# Fitting a helical minibinder to UPF0102 protein H0X31_10175

This site poses a problem of mixed chemistry. Exposed tryptophan, valine, alanine and proline side chains lie among arginines, a glutamate and a lysine, so a binder has to cover nonpolar surface while leaving nearby charges paired or in water. The target is UPF0102 protein H0X31_10175 from Cyanobacteriota, possibly a single domain of it, and the binder has 79 residues.

Target sequence: MANPHPSHYPDIGVLGEDLVTQWLQSNGWIILHRRWRCRWGEIDIIAQHNSPTPTLAFVEVKTRSRGNWDAGGRNAITPKKQGKLWRTAEVFLAKYPYKANYPCQFDVALVNVEAKKSPVIITEDAPVNSSPRYKLNLQDYIVSAFDQT

Starting binder: LLRPDMSPEQRRRVRRYARAAERVLERHIEALRNGGGEEASTRAFDALERLLSQTDDEAVIELLFDALLLSRSIYSAFQ

Here is the predicted structure of the unmutated complex.
């Protein structure tokens, strides 16, 4: 007898992206895409804010279970990964030329996740922003975390 | 783009793709001068993507991404 499905729940990276999506929407951003990809890479979230004029954000979400972020998180994306994100964003802008004149920024969202320590605790408060097994926290949102190199 | 350590074959390849990209950009400019809009940009994008699909050579890829950026800047200049 084989068990073909060893795991049924999303990894902490997906949970972090969900948290950031909700945070962006609550701050007036319209989510255009999640996990937009091409041959050259993948962007976790593409969002647009229209006030006072349109701005595009290409957002990378980094989820970490412990500790402080190195350099406040500004080095969370390696130069190699930054290059891939630039190529992917360039393909997006070339494919959708009517957005090509909008100011663009590359943002980094830093999410901390903690495993809940007391799984036997009976709790009735489940409506707030947490999964049954994890507490997630948006530690920082770094606007324009890197520029093209 | 052309590095001292490239073989003569690599240099010829880079030059060939540079000329192909230049032709795409020249056609893009001409289409925009003749009143083309988004469809001209879509054609230029499709042509550059086709060139990108032909190669794994990093020098050619860099050249073609420069062409993508220039194609977008050209479209913006006509708006």
């Amino acid at each position: 007898m084989a068990n073909p499905h060893p795991s049924h729940y999303p990894d902490i990276g997906v949970l972090g992206e969900d948290l950031v999506t909700q945070w962006l929407q609550s701050n007036g951003w319209i989510i255009l895409h999640r996990r937009w990809r091409c041959r050259w890479g993948e962007i976790d979230i593409i969002a647009q804010h229209n006030s006072p004029t349109p701005t595009l954000a290409f957002v990378e979400v980094k989820t970490r279970s412990r500790g402080n972020w190195d350099a406040g998180g500004r080095n969370a994306i390696t130069p190699k990964k930054q290059g891939k994100l630039w190529r992917t964003a360039e393909v997006f802008l070339a494919k959708y030329p009517y957005k090509a004149n909008y100011p663009c920024q590359f943002d980094v969202a830093l999410v901390n996740v903690e495993a809940k320590k007391s799984p036997v605790i009976i709790t009735e408060d489940a409506p707030v922003n947490s999964s049954p097994r994890y507490k997630l926290n948006l530690q920082d949102y770094i606007v324009s975390a890197f520029d093209q190199t | 783009l052309l590095r001292p350590d490239m073989s003569p074959e690599q240099r010829r390849r880079v030059r060939r793709y540079a000329r192909a990209a230049e032709r795409v950009l020249e056609r893009h400019i001409e289409a925009l001068r003749n009143g083309g809009g988004e469809e001209a940009s879509t054609r230029a994008f499709d042509a550059l993507e086709r060139l990108l699909s032909q190669t794994d050579d990093e020098a050619v890829i860099e050249l073609l991404f420069d062409a993508l950026l220039l194609s977008r800047s050209i479209y913006s200049a006509f708006q």

All structures and binding effects here are computed estimates, which only experiments could confirm. Each candidate is compared with the parent sequence, meaning the best design up to that point.

## Candidate 1: F45I

F45I ranks worse than the parent sequence. Phe45, on binder helix 2, lies against target Val91, Ala94 and Lys95. The isoleucine variant cannot be placed reliably on the target, but a shorter, branched side chain probably covers less of this patch than a flat ring does.

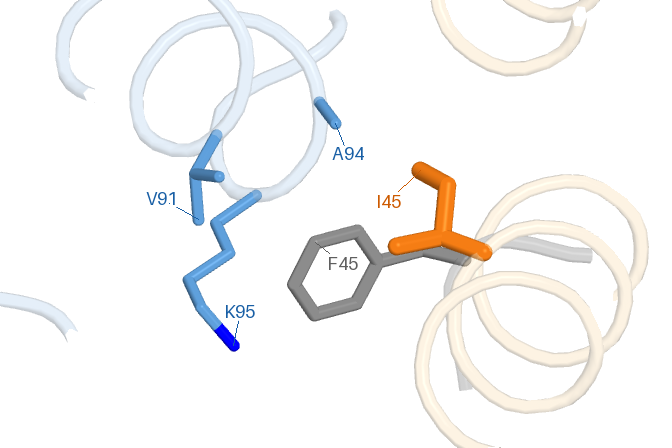
F45I beside target Val91, Ala94 and Lys95, with the old side chain gray, the new one orange and target residues blue. Only one of the repeated predictions is pictured each time, with dashes for its possible hydrogen bonds; the text counts only contacts that most of the models share.

## Candidate 2: F65V

With F65V, the design ranks far worse. Phe65, on binder helix 3, spans target Trp40 in a loop and Arg87, Glu90 and Val91 in a helix. Valine is probably too small to join those surfaces, although its own contacts are uncertain.

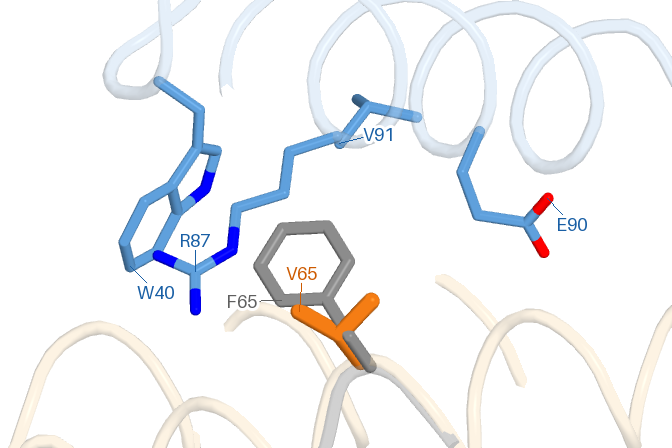
F65V laid onto the parent's pose, with target Trp40, Arg87, Glu90 and Val91.

## Candidate 3: E62Y

The helix 3 mutation E62Y ranks worse. Binder Glu62 only grazes target Arg87, and the variant has no dependable bound arrangement. Charges attract even without close contact, so losing the carboxylate may be the cost, or the ring may be hard to accommodate.

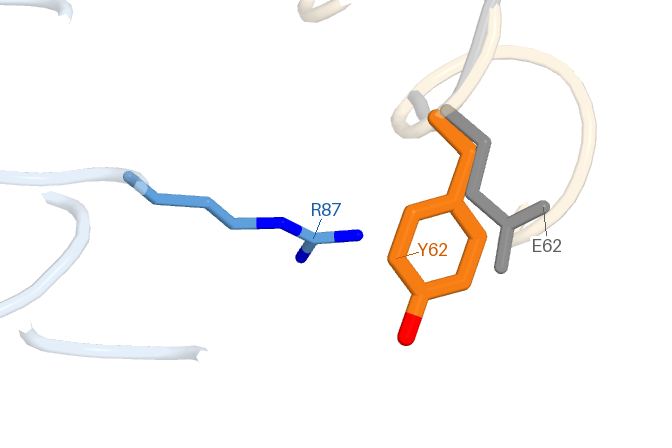
E62Y superimposed on the parent's pose, near target Arg87.

## Candidate 4: E58D/Y75L

Together, E58D and Y75L rank far worse. At opposite ends of binder helix 3, Glu58 forms a salt bridge with target Arg87 and Tyr75 rests on target Pro97. Aspartate shortens the acid's reach, while leucine removes an aromatic face of the kind that suits proline. Either could be responsible, and the variant's placement is too uncertain to tell.

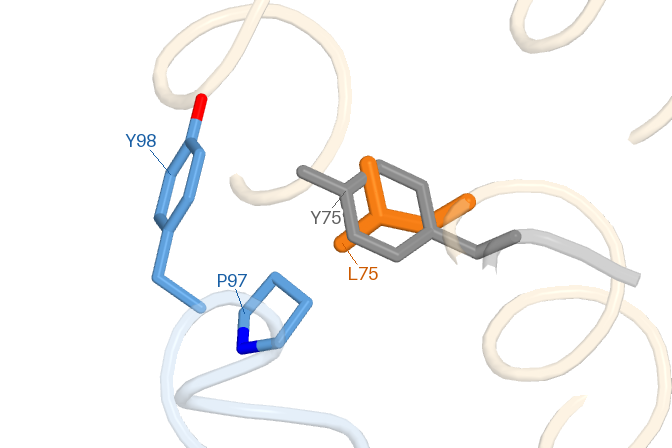
Y75L with target Pro97 and Tyr98.

## Candidate 5: F65L

F65L ranks far worse and yields no trustworthy model of the complex. Leucine is longer than valine and favors helices, yet it does not stand in for binder Phe65 between target Trp40 and Val91. This suggests that the position needs the ring's size and flatness as well as its hydrophobicity.

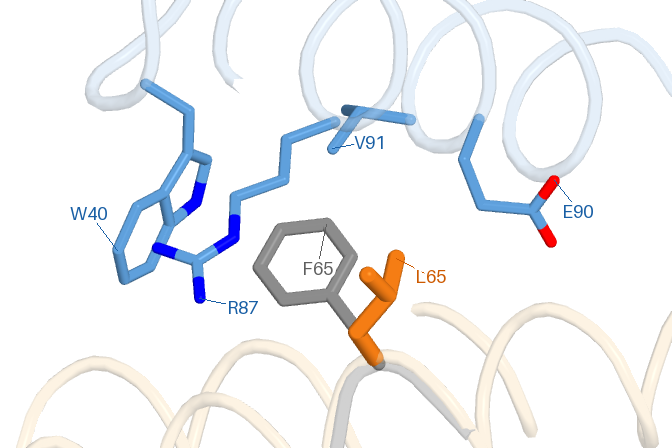
F65L overlaid on the parent's pose, among target Trp40, Arg87, Glu90 and Val91.

## Candidate 6: E49V

The candidate carrying E49V ranks worse. Glu49, on binder helix 2, makes only marginal contact with target Trp40 and Val91, and the valine's position is unresolved, so the contacts do not explain the result. Valine's lower helix propensity is one possible cause.

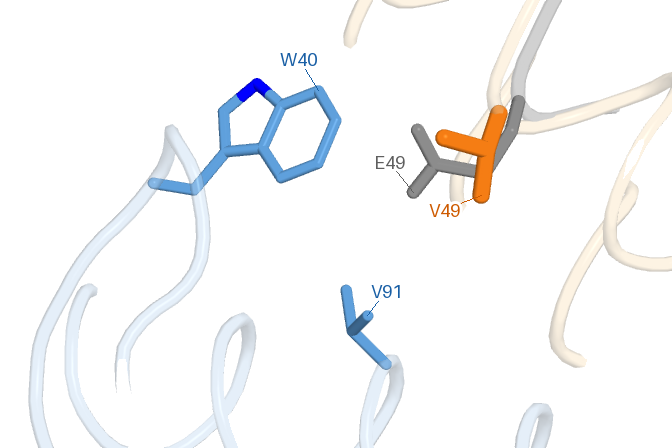
E49V near target Trp40 and Val91.

## Candidate 7: E38N/F45I

E38N/F45I ranks worse. On binder helix 2, Glu38 lies against target Pro97 and Tyr98, while Phe45 covers target Val91, Ala94 and Lys95. No reliable contacts are available for the replacements. Since F45I also ranks worse alone, the pair says little about asparagine.

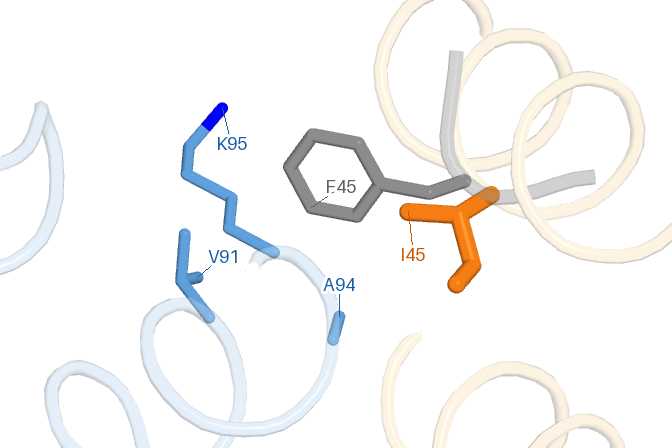
The F45I half of the pair, with target Val91, Ala94 and Lys95.

## Candidate 8: L68F

L68F ranks far worse. Leu68, on binder helix 3, just brushes target Glu90, Val91 and Ala94, but light contact need not mean spare room. A rigid ring may crowd the interface or the binder's own helices, though the predicted complex is too uncertain to show this.

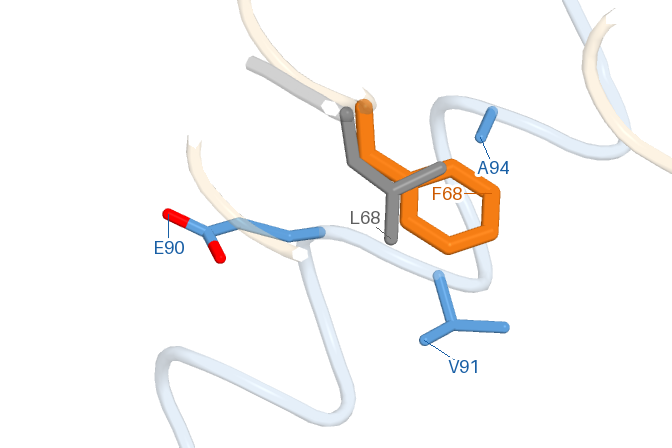
L68F facing target Glu90, Val91 and Ala94.

## Candidate 9: L68Y

Tyrosine at the same binder position, L68Y, ranks worse, so the starting design remains the parent sequence. Again there is no dependable placement. Aromatic bulk may fit poorly where leucine skims the target helix, with the hydroxyl perhaps softening the penalty by reaching water or a polar neighbor.

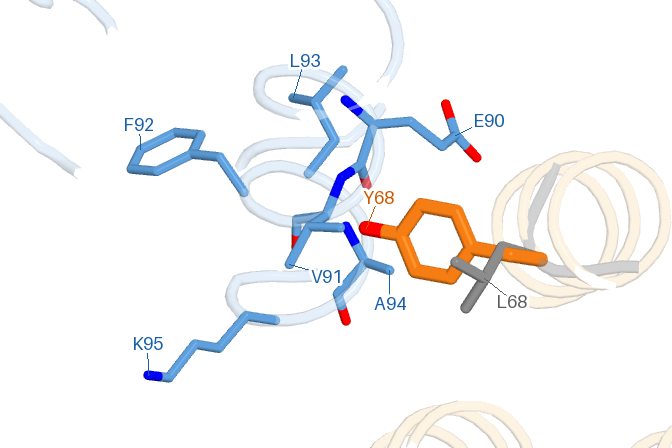
L68Y laid onto the parent's pose, alongside target residues Glu90 through Lys95.

## Candidate 10: R72A

R72A ranks better and becomes the parent sequence. Arg72, on binder helix 3, looks well connected: it forms a salt bridge with target Glu90, touches Leu93 and Ala100, and hydrogen bonds to the Ala100 backbone. Alanine trades all of this for contact with target Pro97. Elsewhere, binder Leu68 now meets target Ala94, and binder Tyr75 reaches target Tyr98.

A plausible reading is that the small side chain lets helix 3 settle more snugly. Arginine is also costly to immobilize and strip of water, and its polar contacts may not repay that cost here.

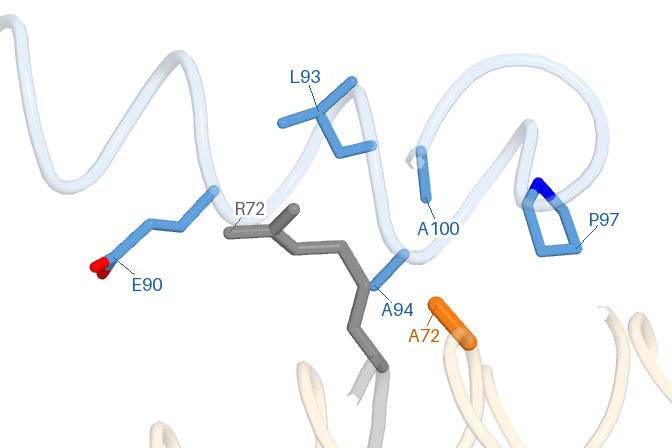
R72A with target Glu90, Leu93, Ala94, Pro97 and Ala100.

## Candidate 11: S41H

Added to R72A, S41H ranks better and is carried forward. Ser41, on binder helix 2, touches target Pro97. Histidine keeps that contact and adds a hydrogen bond to the backbone of target Ala94, so its longer polar reach is a likely benefit.

The wider interface shifts too. Binder Leu52 and Ile61 now lie against target Arg39, and binder Glu62 replaces Glu58 as the salt bridge partner of target Arg87. Meanwhile, binder Phe45 loses target Val91 and binder Leu68 loses target Ala94, so the new hydrogen bond may be only part of the explanation.

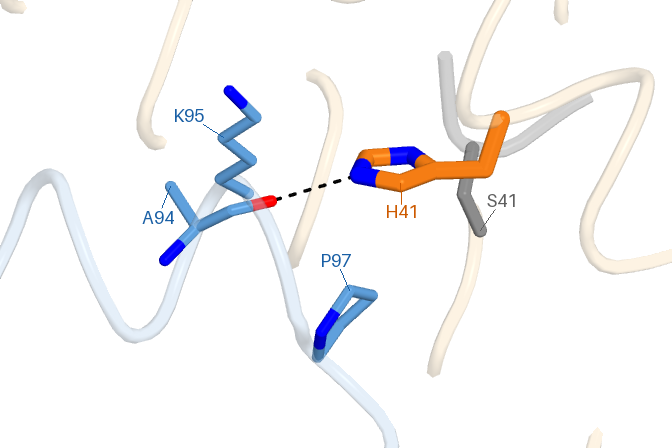
S41H beside target Ala94, Lys95 and Pro97.

## Candidate 12: H41V/L69R

H41V/L69R ranks about level with the parent sequence and is not kept. Binder Val41 still touches target Pro97 but has no side-chain group to hydrogen bond with Ala94. On binder helix 3, Arg69 turns leucine's contact with target Glu90 into a salt bridge.

Binder Phe45, Glu58 and Leu68 regain their earlier partners, while Leu52, Thr55 and Ile61 lose contacts with target Arg39. Gains and losses may cancel, or both mutations may be nearly neutral.

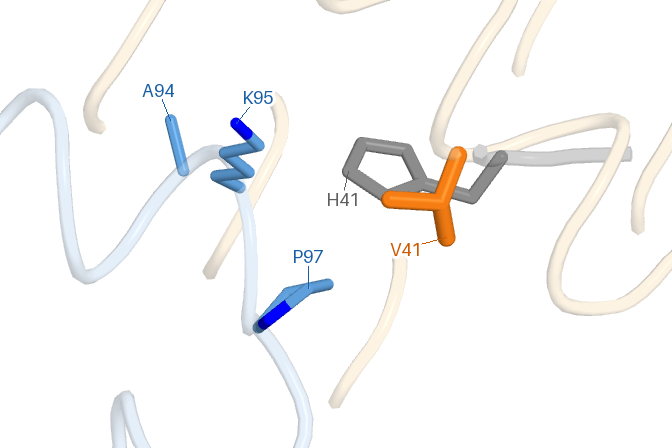
H41V next to target Ala94, Lys95 and Pro97.

## Candidate 13: F65T

F65T ranks far worse. Binder Thr65 hydrogen bonds to target Trp40 and touches Arg87, but lacks the ring's contacts with target Glu90 and Val91. Binder Phe45 recovers target Val91, whereas binder Leu52 and Leu68 lose their packing against target Arg39 and Trp40, respectively. A hydrogen bond appears to be a poor exchange for broad aromatic coverage here.

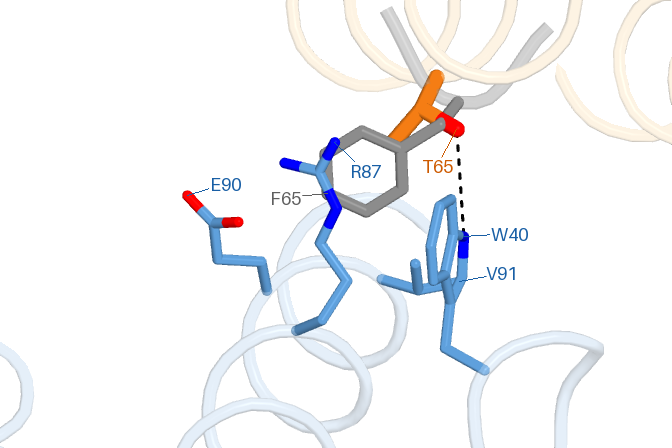
F65T among target Trp40, Arg87, Glu90 and Val91.

## Candidate 14: L69M

The ranking is essentially unchanged by L69M, so the parent sequence keeps Leu69. Methionine retains contact with target Glu90 and extends to Leu93. Binder Phe45 and Leu68 pick up target Val91, and binder Glu58 pairs with target Arg87, but binder Leu52, Thr55 and Ile61 give up contacts with target Arg39. Closer engagement of the target helix seems to be offset at the loop.

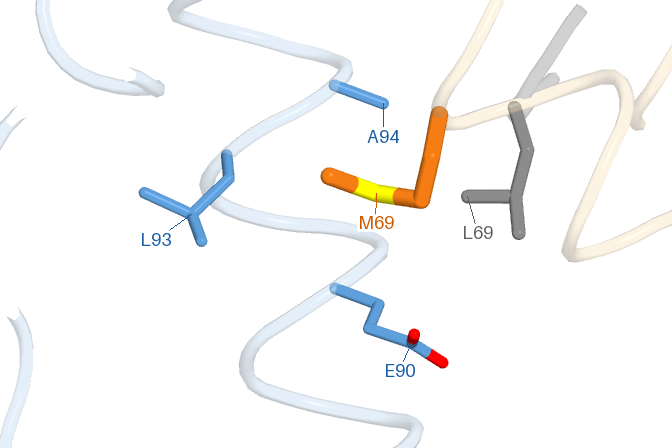
L69M with target Glu90, Leu93 and Ala94.

## Candidate 15: L68W

With L68W, the candidate ranks far worse. In the current parent sequence, binder Leu68 sits against target Trp40. The variant cannot be positioned with confidence, but the result agrees with the phenylalanine and tyrosine candidates in suggesting too little room for a ring.

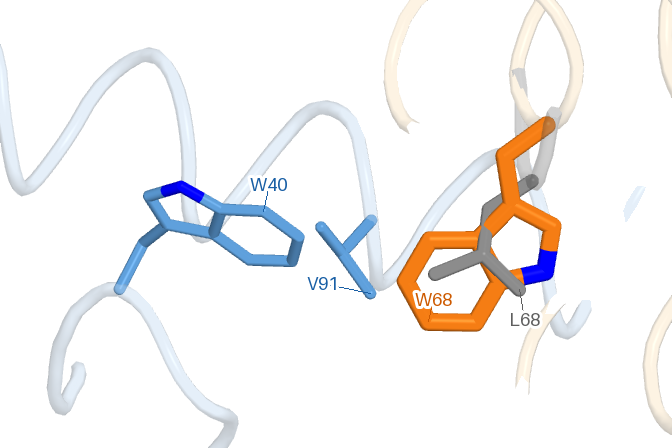
L68W near target Trp40 and Val91.

## Candidate 16: F45R

F45R ranks far worse, and its bound geometry is unclear. Binder Phe45 covers target Ala94 and Lys95 in the parent sequence. Arginine removes that nonpolar face and would bring a positive charge near the lysine, both plausible penalties.

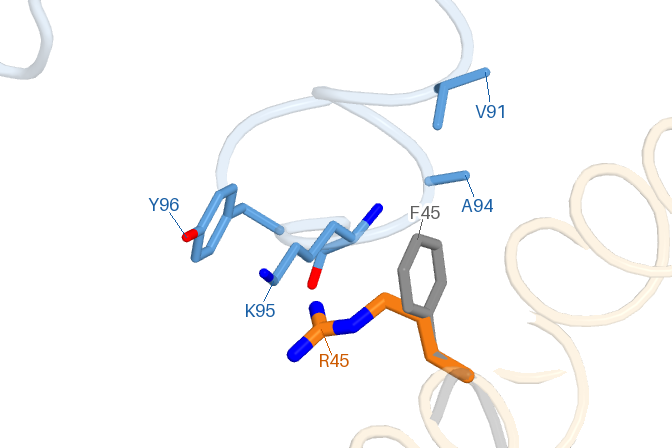
F45R superimposed on the parent's pose, with target Val91, Ala94, Lys95 and Tyr96.

## Candidate 17: H28Q/A72G

H28Q/A72G ranks better, and both mutations are kept. Position 28, on binder helix 1, has no consistent target contact as either histidine or glutamine. Binder Ala72 rests on target Ala94 in the parent sequence, whereas glycine only skims Ala94 and Pro97, and binder Leu69 gains contact with target Val91.

Removing the methyl group may let helix 3 seat better, despite glycine's usual cost to helix stability. However, Gln28 could act through the binder's fold, and neither mutation is tested alone.

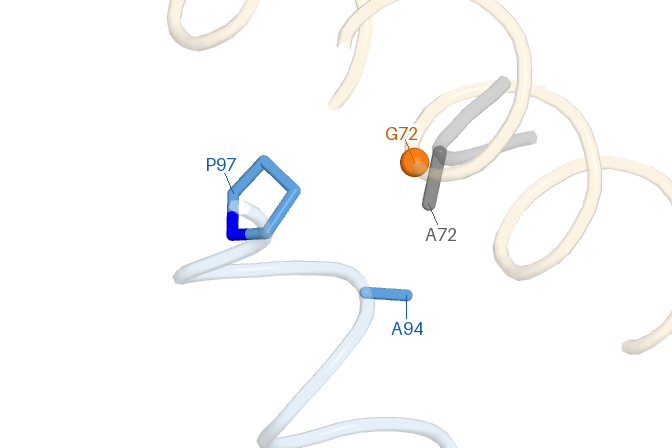
A72G beside target Ala94 and Pro97.

## The resulting design

The best design overall is candidate 17, which carries H28Q/S41H/R72G relative to the start. It ranks far better than the starting binder, and its interface is predicted with confidence.

Final binder: LLRPDMSPEQRRRVRRYARAAERVLERQIEALRNGGGEEAHTRAFDALERLLSQTDDEAVIELLFDALLLSGSIYSAFQ

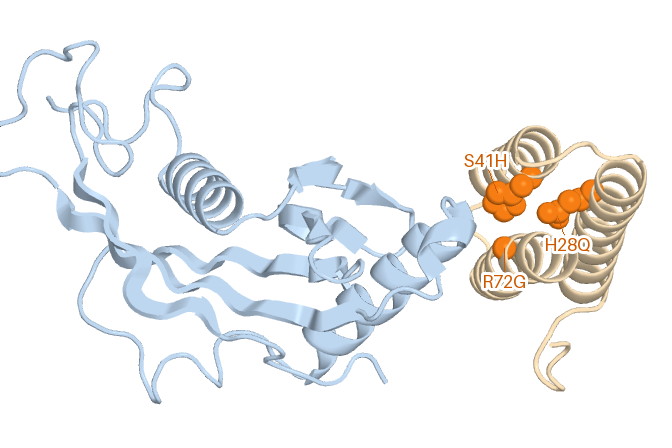
The whole final complex, with the target pale blue, the binder pale orange and side chains that differ from the start as orange spheres.

## What this target wants from a binder

The predictions favor an aromatic center. Binder Phe65 spans target Trp40 and the helix bearing Val91, while binder Phe45 covers target Ala94 and Lys95. Binder Leu52, Ile61 and Leu68 surround target Trp40 with aliphatic side chains, and binder Tyr75 lies against target Pro97.

Polar contacts border this center. Target Arg39 pairs with binder Asp56 and hydrogen bonds to the binder backbone at Leu52 and Thr55, although none of these positions is varied here. The predictions also favor an acid at binder position 62, facing target Arg87, and histidine at binder position 41, reaching the target backbone at Ala94. On the binder, position 72 does better with a small residue than with arginine, and position 69 accepts methionine about as well as leucine.

The binder changes to avoid, by these predictions, are smaller nonaromatic residues at 65, isoleucine or arginine at 45, aromatic rings at 68, tyrosine at 62, valine at 49, and the E58D/Y75L pair. On this surface, overall fit appears to matter more to predicted binding than any individual hydrogen bond or salt bridge.